# Interface substitutions in a nanobody designed against a THUMP domain

The target is the THUMP domain of a probable tRNA sulfurtransferase from Lactococcus lactis subsp. cremoris.

Target sequence: AEVSNRLTKVFGIQNFSPSIKVEKSMPIIKKEVVALFKEIYSEGQTFKIATRRADHNFELDSTELNIALGDVVFDNFSYAKVQMKKPDITLRVEIRQDATYLSFED

Starting nanobody, numbered sequentially rather than by an antibody scheme: EVKLVESGGGLVQPGGSLRLSCAASGFTIRMYTLGWYRQTPGKQRDLVADIDYNGDTNYGDSVKGRFTISRDNTKNTVYLQMNSLKPEDTAVYYCAAEPYDSPEIKYWGQGTQVTVSS

The predicted pose of the binder on its target:
Amino acid sequence: AEVSNRLTKVFGIQNFSPSIKVEKSMPIIKKEVVALFKEIYSEGQTFKIATRRADHNFELDSTELNIALGDVVFDNFSYAKVQMKKPDITLRVEIRQDATYLSFED
Amino acid sequence: EVKLVESGGGLVQPGGSLRLSCAASGFTIRMYTLGWYRQTPGKQRDLVADIDYNGDTNYGDSVKGRFTISRDNTKNTVYLQMNSLKPEDTAVYYCAAEPYDSPEIKYWGQGTQVTVSS
């Protein structure tokens, strides 16, 4: 949907981490993840993807989501590194009944 | 269909070398820790070596300095170079894949026999 694909970003505000609402489609989710990462990523930073599925009927489970989205980040930002404890960037993905919600914190 | 297929095993004399390969199909290995395990009859599978998604390696004490694990994400394959082989290295060698966000192995290969004997 037109409004659902418009990105609203709030950098550096951890207490207010507004979500970007996107369609529940892996191609769209991947595209929006890359776009968000491009806006916030600086070379040398580490990252983690943290997914949560309120909609358990979604096509991928949390591990499959984490892997697929990690792959797309590495495809577009080849110097990135994963760090599970205290990463520089956590990209949050929540699959809800109505939509996908993307956010991040640093 | 997800598969891990090992190859390169065989019979070799003590002091010899072998190179094992493990080709993955049905998934890409980029976001997995890949490992080699070995098992002798009646015993549990022991870690030989692993290599994580960042390229960091870990080796069992008995193989340090003799074995080298490597990965080639473009060929979807992980390797084990085994040098200075000893009779105690005789075992079935298994390839394994562990997702980066889970401490548990998700996929196992069927194994390849390595026999070190005169």

All structures and binding outcomes described here are predicted, and none is measured.

## Design 1: M31Q and N54L

Binder Met31, in CDR1, lies against target helix residues Ile67, Gly70, Asp71 and Phe74, while binder Asn54, in CDR2, hydrogen-bonds to the backbone of target Val82. With M31Q and N54L, the nanobody is predicted to bind worse than the starting design, which remains the reference (the best design so far). No reliable complex emerges, and the two effects cannot be separated.

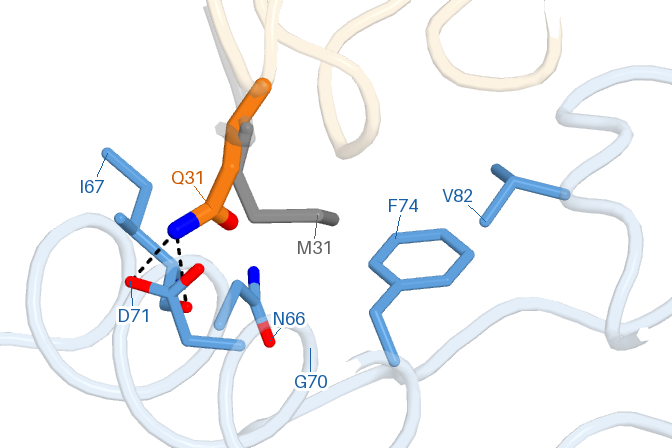
M31Q, with the old side chain gray, the new one orange, and target Asn66, Ile67, Gly70, Asp71, Phe74 and Val82 blue. Each close-up shows one of several predicted models, with close polar atoms joined by dashes; some don't hold up in repeat predictions, and the text doesn't count them.

## Design 2: P99Y

P99Y replaces a CDR3 proline that rests on target Thr63. This design is predicted to bind worse than the reference. Its placement is uncertain, perhaps because the loop needs proline's backbone constraint.

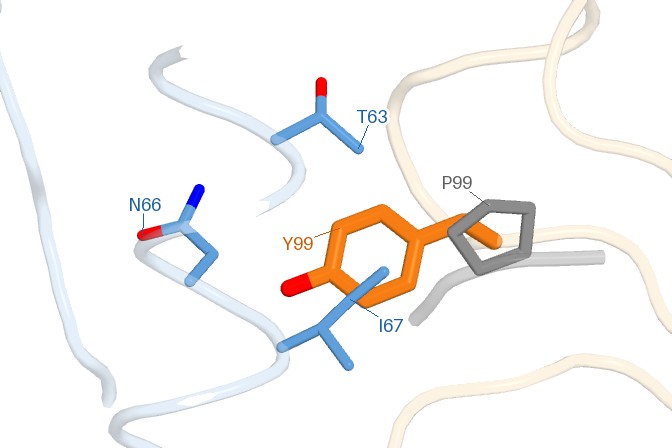
P99Y beside target Thr63, Asn66 and Ile67.

## Design 3: Y53F and D101A

Binder Tyr53 touches target Val82, and binder Asp101 contacts target Thr63 and Asn66, hydrogen-bonding to the latter. The design combining Y53F and D101A is predicted to bind better and becomes the reference.

In the binder, Phe53 keeps its predecessor's contact, Ala101 only grazes target Asn66 and Met84, and Tyr100 trades target Ile67 for Ile49. Removing polar groups may make burial cheaper or let Tyr100 settle differently, but neither substitution can be credited alone.

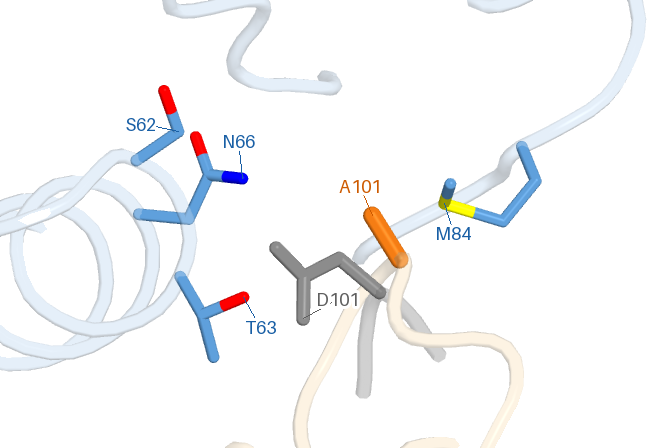
D101A with target Ser62, Thr63, Asn66 and Met84.

## Design 4: F53I

F53I exchanges the aromatic ring touching target Val82 for a smaller, branched side chain. Predicted binding is better, so this design is the new reference. Binder Ile53 meets target Phe74, suggesting that a compact aliphatic group suits this nonpolar patch.

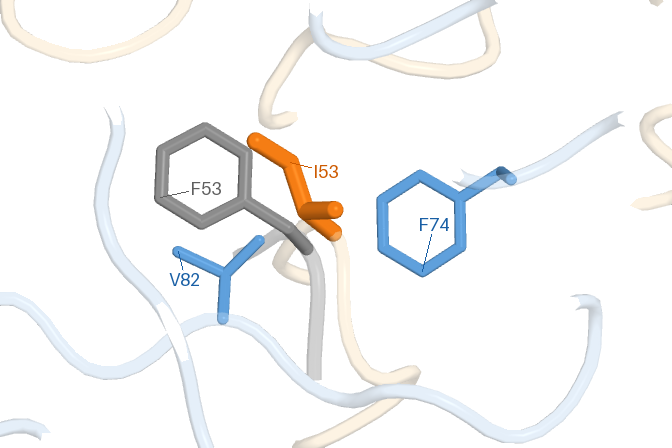
F53I with target Phe74 and Val82.

## Design 5: P99G

P99G removes the proline ring that contacts target Thr63. The result is predicted to bind far worse and has no well-defined binding mode. Glycine's flexibility probably loosens CDR3.

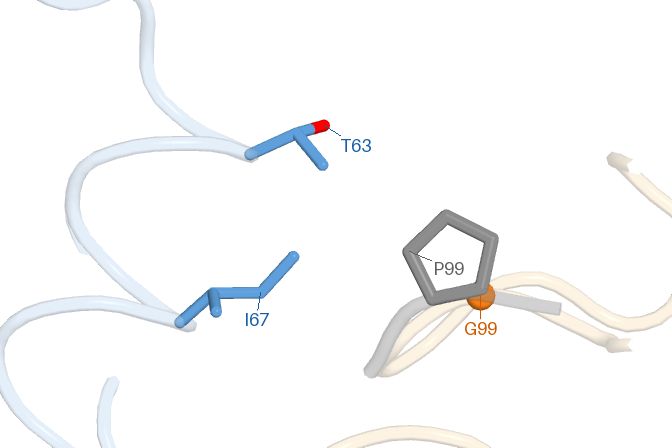
P99G near target Thr63 and Ile67.

## Design 6: P99L

P99L puts leucine in place of the same proline, next to target Thr63. Much worse binding is predicted, with no dependable pose. Since aromatic, minimal and aliphatic replacements all lose ground, proline's role is likely to be shaping the loop.

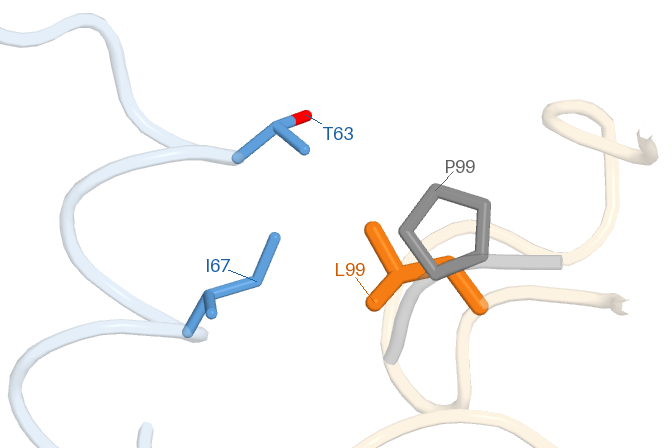
P99L near target Thr63 and Ile67.

## Design 7: N54W

In the reference, binder Asn54 touches target Lys81 and hydrogen-bonds to the Val82 backbone. N54W is predicted to bind far worse. The complex is not reliably modelled, but a bulky indole seems unlikely to reproduce the small amide's bonding geometry.

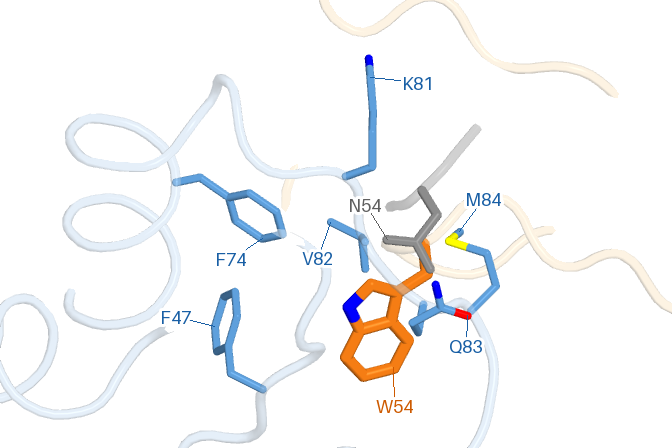
N54W among target Phe47, Phe74 and Lys81 through Met84.

## Design 8: M31V

M31V shortens the side chain lying across target Ile67, Gly70, Asp71 and Phe74. The prediction is for much worse binding, without a settled pose. Glycine leaves a hollow on a helix surface, which flexible methionine may fill better than short, branched valine.

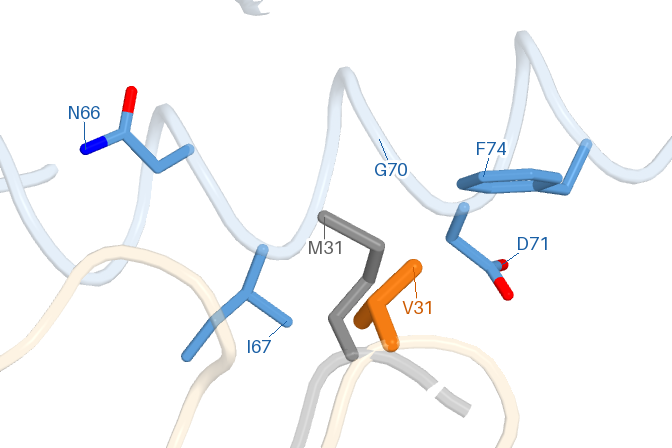
M31V against target Asn66, Ile67, Gly70, Asp71 and Phe74.

## Design 9: M31L

M31L offers the same patch around target Gly70 a hydrophobic residue closer to methionine in size. It too is predicted to bind far worse, and its orientation is unresolved. The unbranched shape of methionine appears to matter beyond hydrophobicity alone.

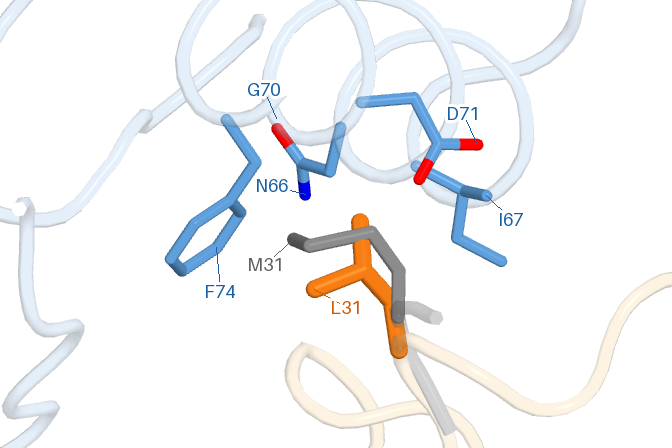
M31L against target Asn66, Ile67, Gly70, Asp71 and Phe74.

## Design 10: R30Y and N54G

R30Y replaces an arginine resting on target Phe74, and N54G removes the side chain engaging target Lys81 and Val82. Together they give a design predicted to bind worse.

Binder Tyr30 contacts target Asp71 and Phe74 and hydrogen-bonds to Asp75, whereas binder Gly54 merely brushes its former partners. Target Val82 gains binder Ile53 but loses Tyr100, and target Asp71 loses binder Met31. The missing backbone hydrogen bond may outweigh the gains, although neither substitution is isolated.

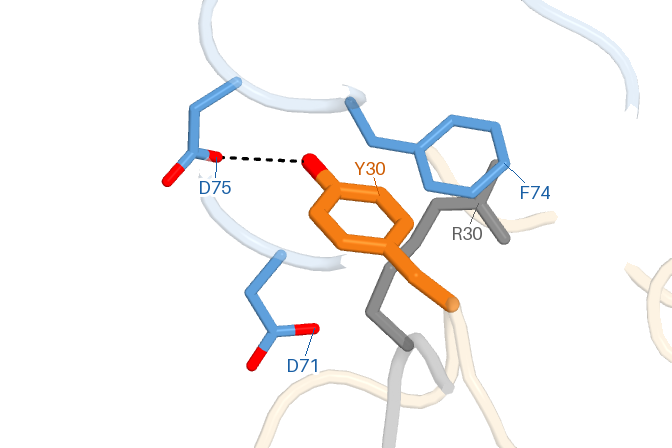
R30Y with target Asp71, Phe74 and Asp75.

## Design 11: Y100V

Binder Tyr100 sits among target Ile49, Asn66, Val82 and Met84 and hydrogen-bonds to the Ile49 backbone. With Y100V, predicted binding is far worse. No trustworthy pose results, plausibly because valine lacks both the ring's reach and its hydroxyl.

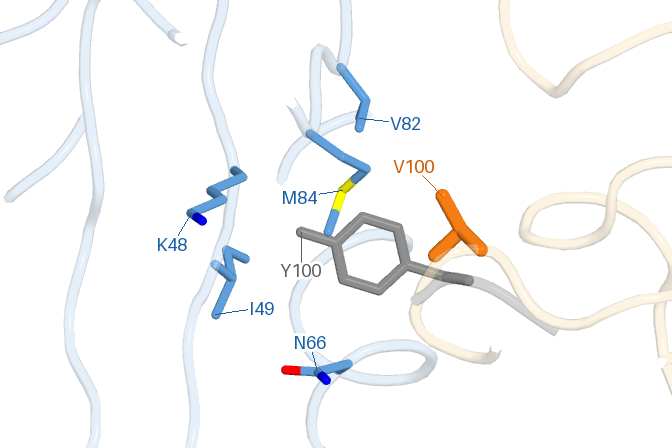
Y100V among target Lys48, Ile49, Asn66, Val82 and Met84.

## Design 12: T28Y and Y32M

T28Y replaces a threonine hydrogen-bonded to target Asp71, and Y32M replaces a ring leaning on target Ile67. This design is predicted to bind much worse. It cannot be placed with confidence, and either CDR1 substitution could be responsible.

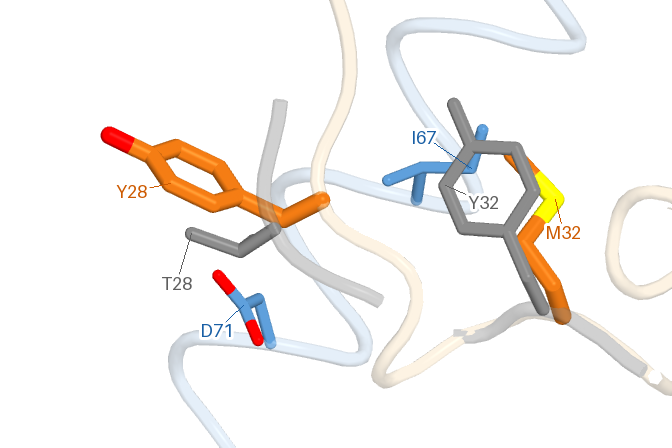
Y32M and T28Y with target Ile67 and Asp71.

## Design 13: R30K

R30K keeps the positive charge of the arginine that lies on target Phe74. Far worse binding is predicted. Binder Lys30 forms salt bridges with target Asp71 and Asp75 but leaves Phe74, which suggests that charge pairing from this position cannot replace packing on the ring.

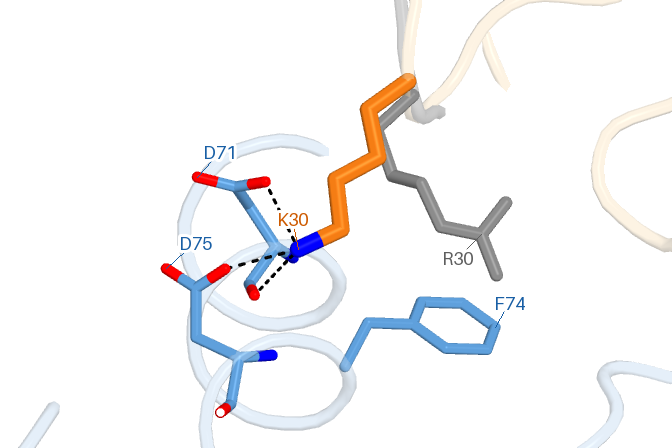
R30K with target Asp71, Phe74 and Asp75.

## Design 14: M31L and S102T

M31L again replaces the methionine over target Gly70, now alongside S102T at a CDR3 serine with no persistent target contact. The combination is predicted to bind far worse.

Binder Leu31 keeps methionine's partners, binder Thr102 hydrogen-bonds to target Thr63, and binder Arg30 forms salt bridges with target Asp71 and Asp75. However, binder Ile53 shifts from target Phe74 to Val82, and binder Tyr100 loses both its packing and its hydrogen bond at target Ile49. Leucine, already unfavorable alone, may seat the nanobody differently at the expense of that anchor.

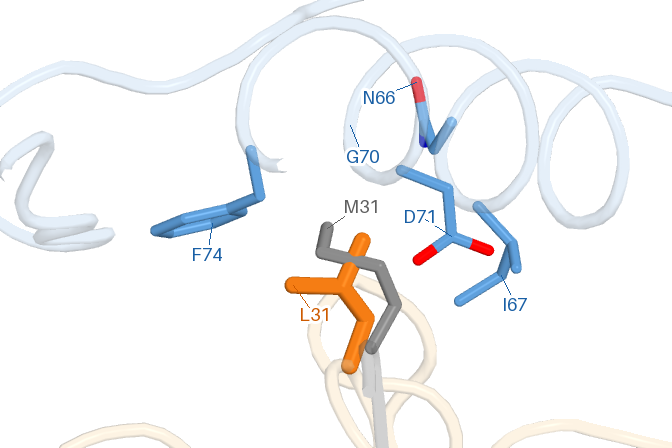
M31L beside target Asn66, Ile67, Gly70, Asp71 and Phe74.

## Design 15: Y100S

Y100S retains a hydroxyl but removes the ring that contacts target Ile49, Asn66, Val82 and Met84. The nanobody is predicted to bind much worse and finds no clear pose. As with valine, the side chain is probably too short to fill the site.

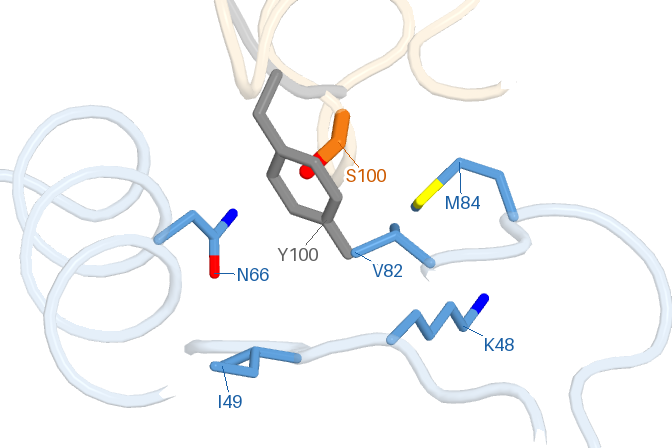
Y100S among target Lys48, Ile49, Asn66, Val82 and Met84.

## Design 16: R30I and M31R

R30I replaces the arginine on target Phe74, while M31R replaces the methionine spanning target Ile67 to Phe74. Predicted binding is far worse, and the interface is undefined. The other results at binder position 31 make M31R the likelier cause, though this pair alone cannot show it.

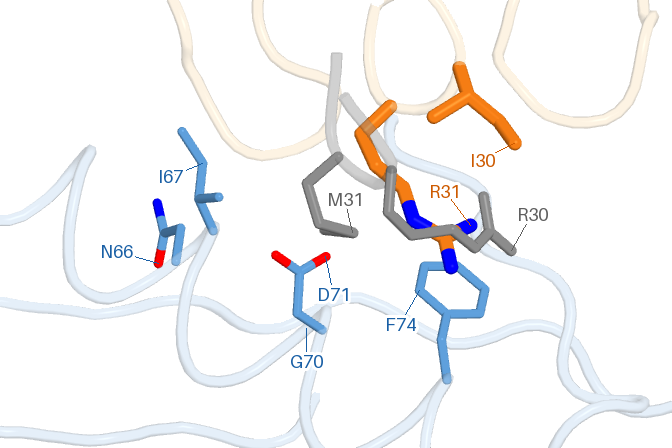
M31R and R30I with target Asn66, Ile67, Gly70, Asp71 and Phe74.

## Design 17: N54D

N54D turns the amide that meets target Lys81 and the Val82 backbone into a carboxylate. This design is predicted to bind far worse.

Binder Asp54 moves to target Gln83 and Met84, hydrogen-bonding to the backbones of Met84 and Lys85, and binder Asp56 forms a salt bridge with that lysine. Target Val82 gains binder Met31 and Ile53 but loses Tyr100, while target Asp71 and Phe74 lose binder Met31 and Ile53, respectively. A carboxylate cannot donate a hydrogen bond, which may explain why the interface slips along the target loop.

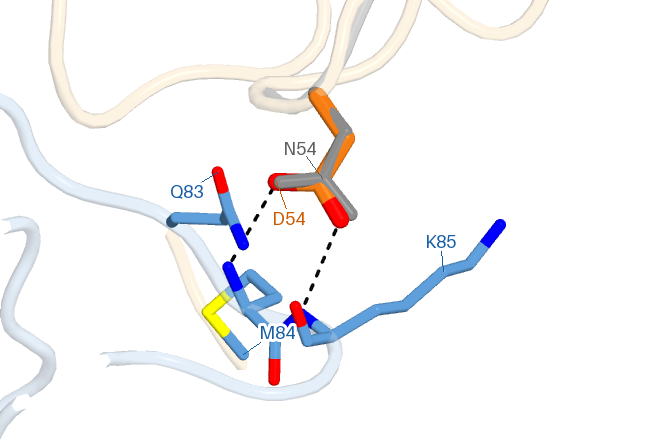
N54D, with the old binder overlaid on the new pose, beside target Gln83, Met84 and Lys85.

## Design 18: R30I

R30I alone replaces the arginine on target Phe74 with an uncharged side chain. Predicted binding is essentially unchanged, and the reference keeps arginine. Binder Ile30 preserves the ring contact, implying that packing matters more than charge here and pointing to M31R as the liability in design 16.

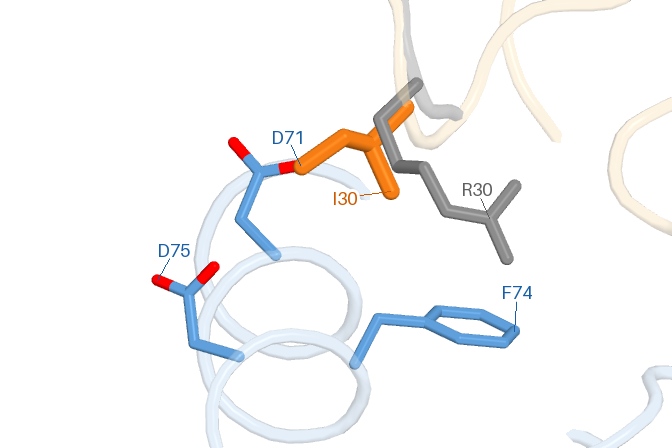
R30I with target Asp71, Phe74 and Asp75.

## Design 19: T28R

T28R puts a long, cationic side chain in place of the threonine hydrogen-bonded to target Asp71. The design is predicted to bind better and becomes the reference. Binder Arg28 lies along target Asp71 and forms a salt bridge with Asp75. It probably complements these acidic residues without drawing binder Arg30 away from target Phe74.

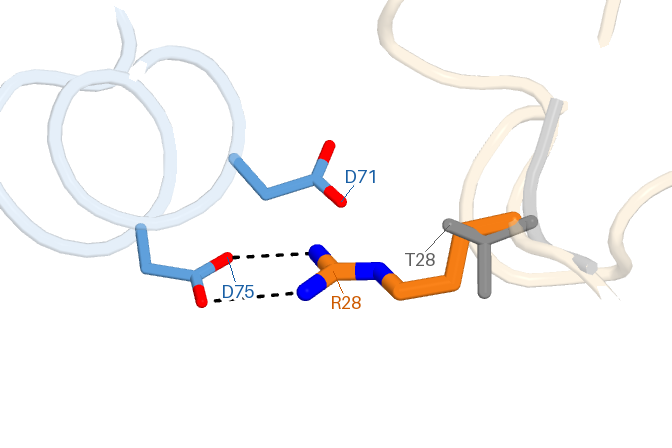
T28R with target Asp71 and Asp75.

## Final design

Design 19 is the best overall. It carries T28R, Y53I and D101A, has a confidently modelled interface, and is predicted to bind far better than the starting nanobody.

Final sequence: EVKLVESGGGLVQPGGSLRLSCAASGFRIRMYTLGWYRQTPGKQRDLVADIDINGDTNYGDSVKGRFTISRDNTKNTVYLQMNSLKPEDTAVYYCAAEPYASPEIKYWGQGTQVTVSS

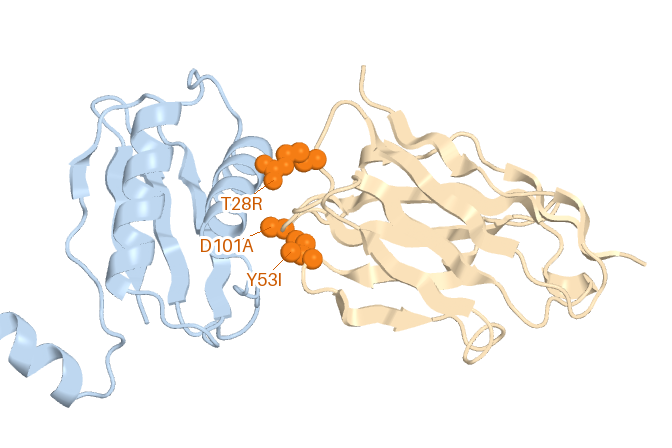
The whole final complex, with the target pale blue, the binder pale orange and the side chains that differ from the start as orange spheres.

## What this target wants from a binder

Along the target helix, the predictions favor an unbranched methionine at binder position 31, over target Gly70, and an arginine at binder position 28 that reaches target Asp75. Binder position 30 appears to need packing against target Phe74, which arginine and isoleucine both supply. Binder Tyr32 covers target Ile67, although its contribution is never tested alone.

In CDR2, they favor a compact hydrophobic Ile53 against target Phe74 and Val82, and the neutral amide of binder Asn54 bonded to the target backbone at Val82. In CDR3, they favor a rigid Pro99 beside target Thr63 and the full ring of binder Tyr100, which reaches target Ile49. Alanine at binder position 101 is supported only as part of a pair.

The predictions argue against branching or charge at binder position 31, bulk or negative charge at 54, replacing proline at 99, and shortening the side chain at 100. New salt bridges and hydrogen bonds accompany better predicted binding when the existing packing and backbone bonds survive, and do not make up for losing them.